The target is a bacterial dihydroorotate dehydrogenase, a flavin enzyme of pyrimidine biosynthesis.

Target sequence: MTDQQVDLSIDLMGLHLKNPVMTASGTCGSGVELLPYMDVSSLGAIVGKGTTLNNKKGNPPGRLMQTSGGLLNCIGLQNQGVDYFLANILPEVGKLDTHFFANISGNTVEEYGILAEKLDVEGISGLEVNISCPNVKSGGLAFGTIPEDARAVTEEVKKHTSKKVLVKLSPNVTDITAIAQAVEDGGADGISLINTLLGMAIDSETMKASLSNTFGGLSGPAVKPVGLRMVYQVYQKVSIPIVGLGGIMNAKDAIEYMLAGATAIQLGTANLVNPAVGLEVIDGIERYMKQKNIKDIKSLVGKAHR

Starting minibinder, 77 residues: DEEFRRLAREEAERIFRENGIDESLLEDHLRDVEALFRFARQVLGEPEEEAAERLPEWVRVLARVVLINGGLSSASV

Modelled complex:
């Protein structure tokens, strides 16, 4: 009775994924950096590091700080720009037998459209749209804090690509469901959440901010309850699929996000602790399903609501 | 904790040399390497001696992040 086969495959935005486990943008580069440690093609999908129209240097050193249950960072979107990505990175990632999502960031709505058009190429299954970036036309407020701005970016991306559009939401808002509904209205194929929580650390010995850029994004196990709650609420308000992230360190955490409403999950900072964590999460989900006599992983999605 | 920092520094210097990176940049990044080690140790809940056995692997992960600056893209943070 323990030899039953279970189905870990999912349909995400019309894409067939082998399983619900993805990398998150930011911790695994393009994904090829994990090859010494694991078979990356075993993942359901890869999300590459953030890509901007032009090269960005990022912030000076002093960009990481350990906290209770988490990690603060202020890396500053270091990347070599979209043309470098297309010429030098995509050919290598395209050799992997899994889905690849390019993560994109812009300073204006128009830049997102240009990025979407340039990335409408073979080897890319979808675009993950980072709306945590400042919008210069709104006095530097992030696109993802104003429903109208979030919708406008989504519409612009959707208009300029044939690829699936996954919009990544910031938790640093009053009402996450208003943003989720705005991006759904803008034509998003799916939503990922949460991006990092804005925070800081102060060193009592120096009496100064610990990060070179003062504030940073908090990730790690401590943020899981926040991400779970936001996924749960968004699931109740939208009809498009959800990709959950934030503090997922093991299979138990991944399953909790799926029960809250996520169709797929992303692993971020967990890769820094264990570069093979993706395989361990896949295996742990399989064991859980066999132990619970669950044959199809899709039955887990949103089960905590029922 | 001084010995842990010394071992982490020595391994980071070796990785910088193997990749042709100017070792003078190590001082600018040493705090980030230490932050990642403290985070990894905290999450795993391991005694200091067991954490020391994992040090070479963790330094390789952290050095990749530091060396290419692309392993921790702030797009997700």
């Amino acid at each position: 009775m323990t030899d039953q086969q279970v189905d870990l495959s999912i349909d995400l935005m019309g894409l067939h994924l082998k399983n619900p486990v993805m990398t998150a943008s930011g911790t695994c580069g393009s994904g090829v950096e994990l090859l010494p440690y694991m078979d990356v093609s075993s993942l359901g999908a890869i999300v590459g590091k953030g890509t901007t129209l032009n090269n960005k240097k990022g912030n000076p050193p002093g960009r990481l700080m350990q906290t209770s249950g988490g990690l603060l960072n202020c890396i500053g979107l270091q990347n070599q720009g979209v043309d470098y990505f297309l010429a030098n990175i995509l050919p290598e990632v395209g050799k992997l037998d899994t889905h690849f999502f390019a993560n994109i960031s812009g300073n204006t709505v128009e830049e997102y459209g240009i990025l979407a058009e340039k990335l409408d190429v073979e080897g890319i299954s979808g675009l993950e749209v980072n709306i945590s970036c400042p919008n210069v036309k709104s006095g530097g407020l992030a696109f993802g804090t104003i429903p109208e701005d979030a919708r406008a970016v989504t519409e612009e991306v959707k208009k300029h690509t044939s690829k699936k559009v996954l919009v990544k939401l910031s938790p640093n808002v009053t009402d996450i469901t208003a943003i989720a509904q705005a991006v759904e209205d803008g034509g998003a194929d799916g939503i990922s959440l949460i991006n990092t929580l804005l925070g800081m650390a102060i060193d009592s010995e120096t009496m100064k901010a610990s990060l070179s850029n003062t504030f940073g994004g908090l990730s790690g196990p401590a943020v899981k309850p926040v991400g779970l709650r936001m996924v749960y609420q968004v699931y109740q308000k939208v009809s498009i699929p959800i990709v959950g992230l934030g503090g997922i360190m093991n299979a138990k955490d991944a399953i909790e996000y799926m029960l809250a409403g996520a169709t797929a999950i992303q692993l971020g900072t967990a890769n820094l602790v264990n570069p093979a964590v993706g395989l361990e999460v896949i295996d742990g989900i399989e064991r859980y399903m066999k132990q619970k006599n669950i044959k199809d992983i899709k039955s887990l999605v949103g089960k905590a609501h029922r | 904790d001084e010995e842990f920092r010394r071992l982490a520094r020595e391994e980071a210097e070796r990785i910088f040399r193997e990749n042709g990176i100017d070792e003078s940049l190590l001082e600018d990044h040493l705090r980030d390497v230490e932050a990642l080690f403290r985070f990894a140790r905290q999450v795993l809940g391991e005694p200091e001696e067991e954490a020391a056995e994992r040090l070479p692997e963790w330094v390789r992960v952290l050095a990749r992040v530091v060396l290419i600056n692309g392993g921790l893209s702030s797009a997700s943070v």

The site includes a loop and strand running from target Pro61 to Thr67, a largely nonpolar patch around Leu71, Pro221 and Val273, and a polar region near Glu33 and Lys49. Helix 2 of the binder lies along the strand and the patch, while helix 3 reaches toward the polar region. All structures and binding changes described here are computational predictions, not experimental observations. Each round modifies the template, meaning the best design so far.

In round 1, D28M/D32F/L72N/S74T is predicted to weaken binding. The variant cannot be placed reliably on the target, so only the old contacts offer clues. Binder Asp32, in helix 2, hydrogen-bonds to the backbone of target Arg63 and Leu64 and forms a salt bridge with that arginine, which phenylalanine cannot do. Binder Leu72 also gives up a nonpolar side chain that rests against the target. Either loss could contribute.

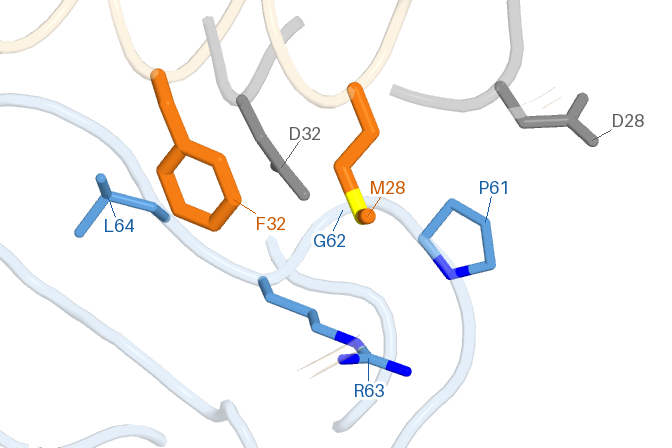
D32F and D28M beside target Pro61, Gly62, Arg63 and Leu64, with old side chains in gray, new ones in orange and target residues in blue. Throughout, dashed lines are the polar contacts of just the one model drawn; the discussion ignores those that don't recur across predictions.

Round 2 tries D28L alone, and neither the template nor the variant is clearly the better predicted binder. Leucine sits against target Pro61 just as aspartate does, suggesting that this helix 2 position does not need its charge. A new hydrogen bond from binder Arg31 to the backbone of target Ser210 brings no evident benefit.

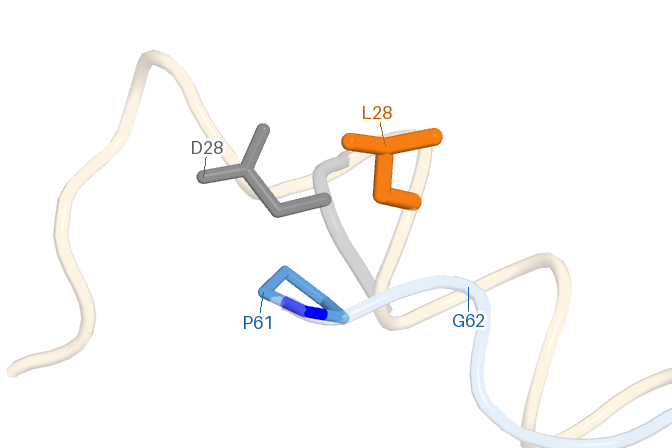
D28L next to target Pro61 and Gly62.

Once A35N/R64W/A75S/V77Q is introduced in round 3, the modelled interaction persists essentially unaltered. In helix 2, Asn35 keeps alanine's packing and adds hydrogen bonds to the backbone of target Leu64 and Gln66, which may only repay the cost of taking an amide out of water. Binder Trp64 leans on target Glu33, and the two changed tail residues find no lasting partner.

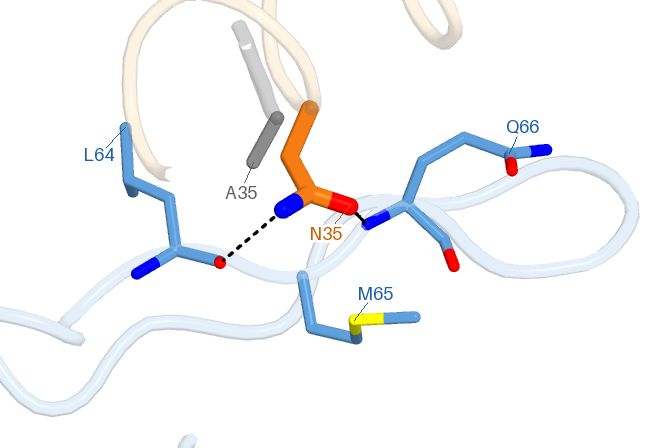
A35N alongside target Leu64, Met65 and Gln66.

In round 4, L25E/W58Y/N69E has no appreciable effect on predicted binding. Binder Glu25 and Tyr58 only graze the target. In helix 3, Glu69 replaces a loosely engaged asparagine and forms a salt bridge with target Lys49, but it also lies near the negative charge of target Glu33. Attraction and repulsion may cancel.

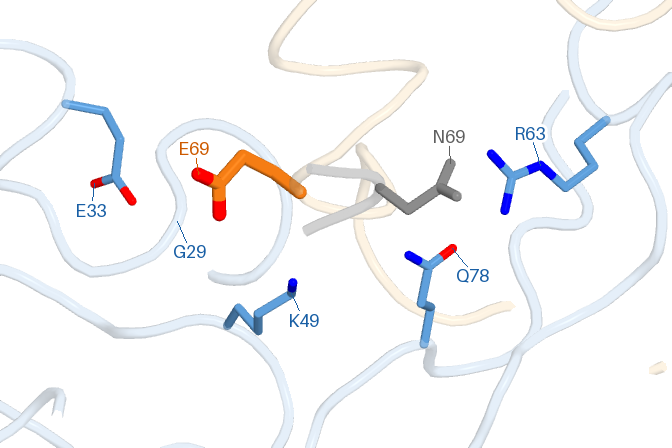
N69E among target Glu33, Lys49, Arg63 and Gln78.

Round 5 compares the template with the L25E/W58Y/I68S variant, and the better predicted binder is the variant. Binder Glu25 now rests on target Pro61, while Tyr58 still only brushes target Val273. In helix 3, Ile68 lies against target Glu33, whereas Ser68 hydrogen-bonds through its backbone to target Lys49. Since the other two changes also appear in round 4, the difference points to adding I68S, omitting N69E, or both. A small polar residue plausibly suits this charged region better than isoleucine. All three changes enter the template.

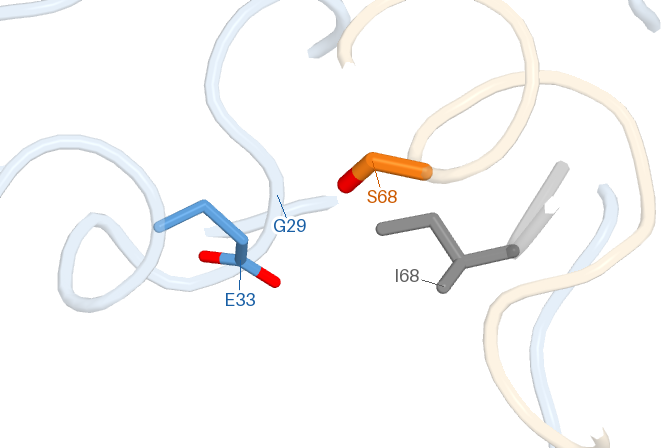
I68S near target Gly29 and Glu33.

With D28G/H29F/V61Y introduced in round 6, the computed interaction stays about as strong. The binder shifts, and Tyr61 in helix 3 keeps valine's contacts with target Tyr37 and Pro275 while reaching target Leu272 and the backbone of Asn271. Binder positions 28 and 29 both loosen from target Pro61, so gains on one helix may offset losses on the other.

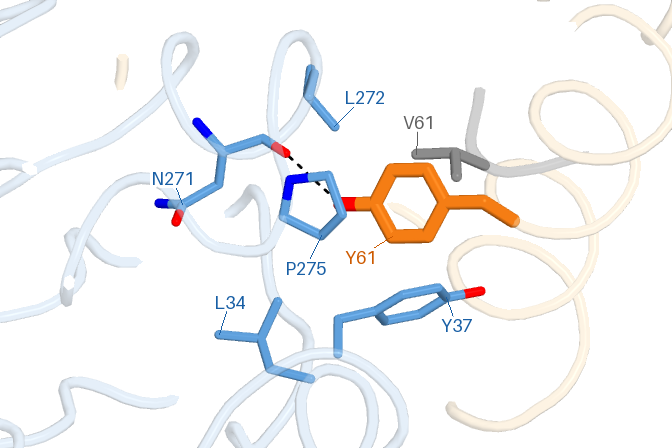
V61Y with target Tyr37, Asn271, Leu272 and Pro275.

In round 7, N69D makes no real difference to predicted binding. Binder Asn69 hydrogen-bonds to the backbone of target Thr27, while aspartate instead pairs with target Lys49 and touches Gln80. The pose moves, and binder Leu36 leaves target Leu64. The salt bridge appears to be an exchange of contacts with no net gain.

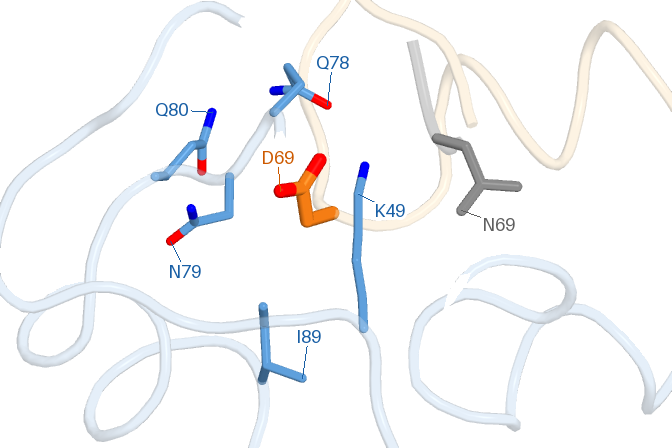
N69D near target Lys49, Gln78 and Gln80, with the old binder overlaid on the new pose.

Between the template and the D28G/E57Q/V66Y/N69E variant of round 8, the variant is expected to bind better. The pose shifts, and binder Gly28 forms a backbone-to-backbone hydrogen bond with target Gly62, perhaps because glycine permits a closer approach. In helix 3, Gln57 engages target Pro275 and the backbone of Val273, where glutamate has no stable contact. The larger Tyr66 reaches target Ile75, and binder Glu69 lies against target Lys49, Tyr84 and Ile89. No single change can take the credit, and both D28G and N69E have already appeared in neutral combinations. All four are carried forward.

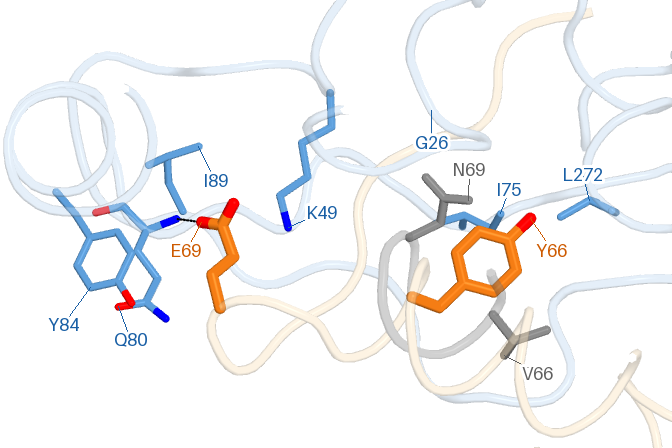
N69E and V66Y among target Lys49, Ile75, Tyr84 and Ile89, with the old binder overlaid on the new pose.

Once D32R/R64E/L72K is introduced in round 9, the predicted interaction weakens sharply. No dependable pose emerges, so any explanation rests on the template. There, binder Asp32 hydrogen-bonds to the backbone of target Gly62, Arg63 and Leu64, and arginine would put a long, positive side chain beside target Arg63. Binder Arg64 lies against target Glu33, where glutamate would also bring like charges together. Either reversal could be damaging, and a cost from lysine at the lightly engaged position 72 cannot be excluded.

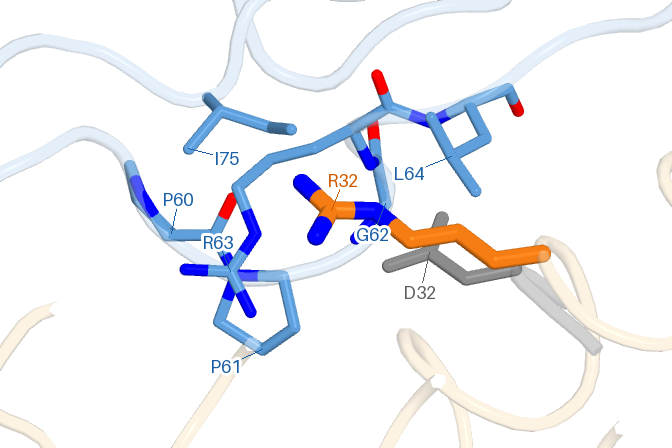
D32R beside target Pro61, Gly62, Arg63 and Leu64, with the variant overlaid on the template's pose.

In round 10, H29F improves predicted binding and joins the template. Its own contacts do not explain this, since phenylalanine in helix 2 touches target Pro61 less than histidine does. The benefit may come from the accompanying shift, in which binder Leu36 regains target Leu64, binder Glu69 meets target Asn79, and the backbone of binder Gly71 bonds to target Arg63, although other contacts lapse. The same change is part of the neutral set in round 6, so its surroundings seem to matter.

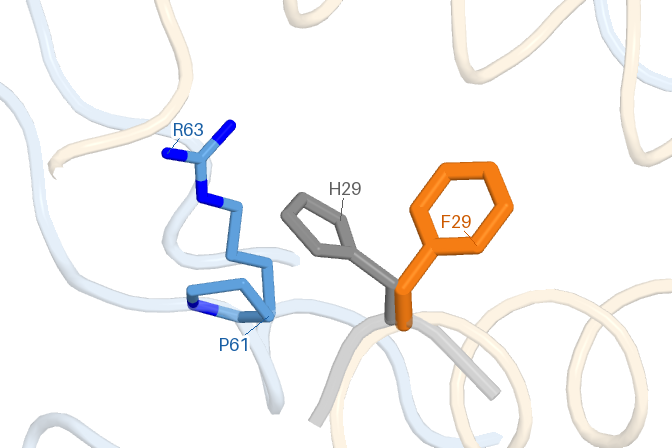
H29F next to target Pro61 and Arg63.

Round 11 sets A35S/E53A/E69D/G70L against the template, and neither has a clear edge in computed binding. Binder Ser35 adds a hydrogen bond to the backbone of target Leu64, and position 53 stays out of contact. Binder Asp69 gains a salt bridge with target Lys49 but lacks glutamate's reach to target Tyr84 and Ile89. Binder Leu70 loses glycine's backbone bond to target Gln78. These trades apparently balance.

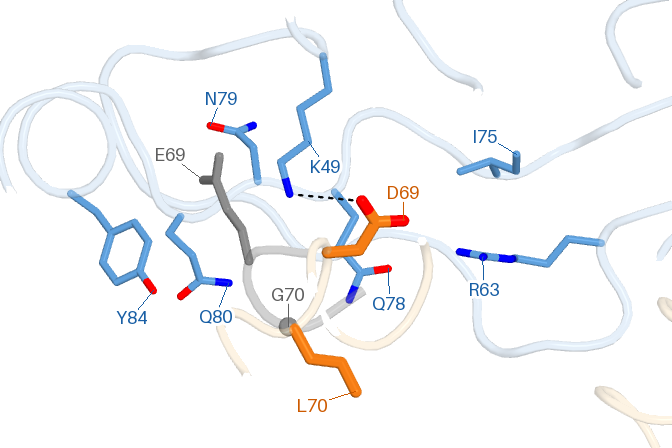
E69D and G70L among target Lys49, Gln78, Gln80 and Tyr84.

When A35N/Y66Q/S68H/E69Y is introduced in round 12, the modelled interaction weakens. Binder Asn35 again bonds to the target strand, as in neutral round 3, so suspicion falls on helix 3. There, Gln66 loses tyrosine's contact with target Ile75, His68 loses serine's hydrogen bonds to target Glu33 and Lys49, and Tyr69 gives up bonds to target Gln78 and Gln80. Bulky rings at 68 and 69 may fit this polar region poorly.

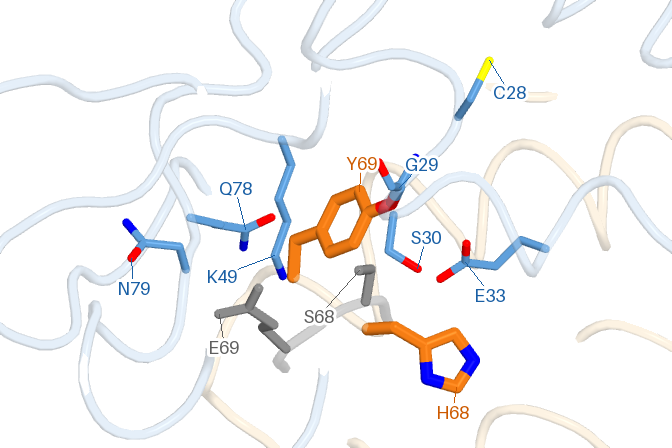
E69Y and S68H near target Glu33, Lys49, Gln78 and Asn79.

In round 13, F39V/Q42T/V43N/S68E greatly weakens predicted binding. Phe39 in helix 2 spreads across the nonpolar patch, and valine no longer reaches target Pro221, Met249 or Thr269. Binder Thr42 loses glutamine's hydrogen bond to target Gln66, and new hydrogen bonds from binder Asn43 do not rescue the variant. Binder Glu68 loses serine's bonds too, possibly repelled by target Glu33. Removing the aromatic ring is a likely cause, though it is not tested alone.

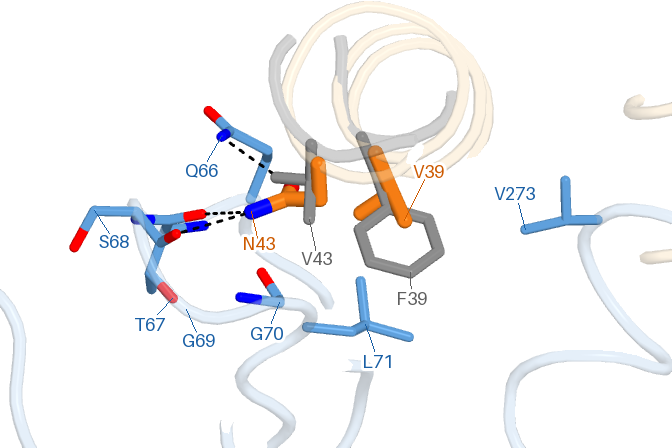
F39V and V43N with target Gln66, Thr67, Ser68, Leu71 and Val273.

Of the template and the G20N/V65L/G70L variant in round 14, the stronger predicted binder is the variant. In helix 3, Leu65 extends valine's contact with target Thr27 to Cys28. Binder Asn20 sits in a loop with no stable target contact, and binder Leu70 only skims target Gln78 and Gln80. Elsewhere, binder Phe29 and Tyr66 settle on target Pro61, and binder Gly28 regains its bond to target Gly62. Those gains also accompany G70L in neutral round 11, which makes the longer side chain at 65 a plausible but unproven explanation. The variant becomes the template.

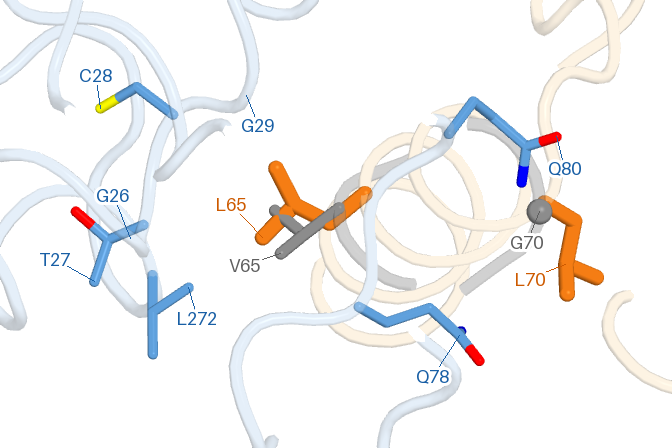
V65L and G70L beside target Thr27, Cys28, Gln78 and Gln80.

Once R54L/L65N/L70N is introduced in round 15, the computed interaction weakens. Binder Asn65 trades packing against target Thr27 and Cys28 for a hydrogen bond to that threonine's backbone. Binder Asn70 bonds to target Gln78, while Leu54 loses an already marginal contact. In helix 2, Leu36 leaves target Leu64 and Gln42 loses its bond to target Gln66. The new polar contacts seem not to repay the lost packing.

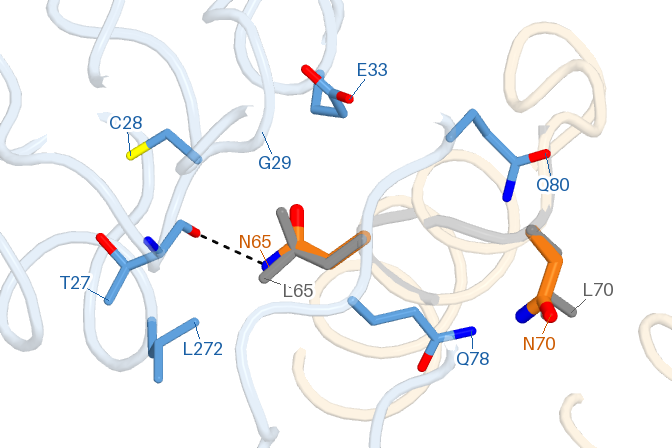
L65N and L70N near target Thr27, Cys28, Gln78 and Gln80.

The best design overall comes from round 14 and is predicted to bind far better than the starting minibinder. It carries G20N/L25E/D28G/H29F/E57Q/W58Y/V65L/V66Y/I68S/N69E/G70L.

Final sequence: DEEFRRLAREEAERIFRENNIDESELEGFLRDVEALFRFARQVLGEPEEEAAERLPQYVRVLARLYLSELGLSSASV

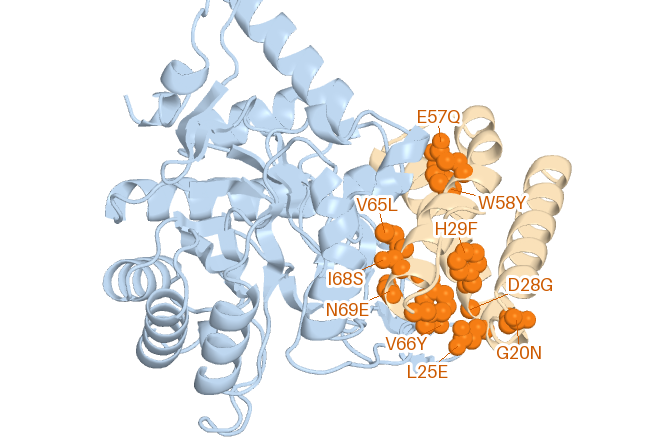
The whole final complex, with the target in pale blue, the binder in pale orange and side chains that differ from the start as orange spheres.

On helix 2, the predictions favor a short acidic residue at 32 to meet the backbone of target Gly62 to Leu64, and a large aromatic at 39, with nonpolar neighbors at 36 and 43, to cover the patch around target Leu71 and Pro221. They also favor glutamine at 42 facing target Gln66, and phenylalanine at 29, the only gain traced to a single change. Position 28 tolerates several residues, with glycine able to bond to the target backbone.

On helix 3, they favor leucine at 65 against target Thr27 and Cys28, tyrosine at 66, and a small polar residue at 68 between target Glu33 and Lys49. Glutamate suits 69, though a salt bridge there is no guarantee of a gain. The changes to avoid, all inferred from combinations, are bulky or positive residues at binder position 32, a negative charge at 64, a smaller side chain at 39, large residues at 68, a ring at 69, and trading nonpolar packing at 43 or 65 for extra hydrogen bonds.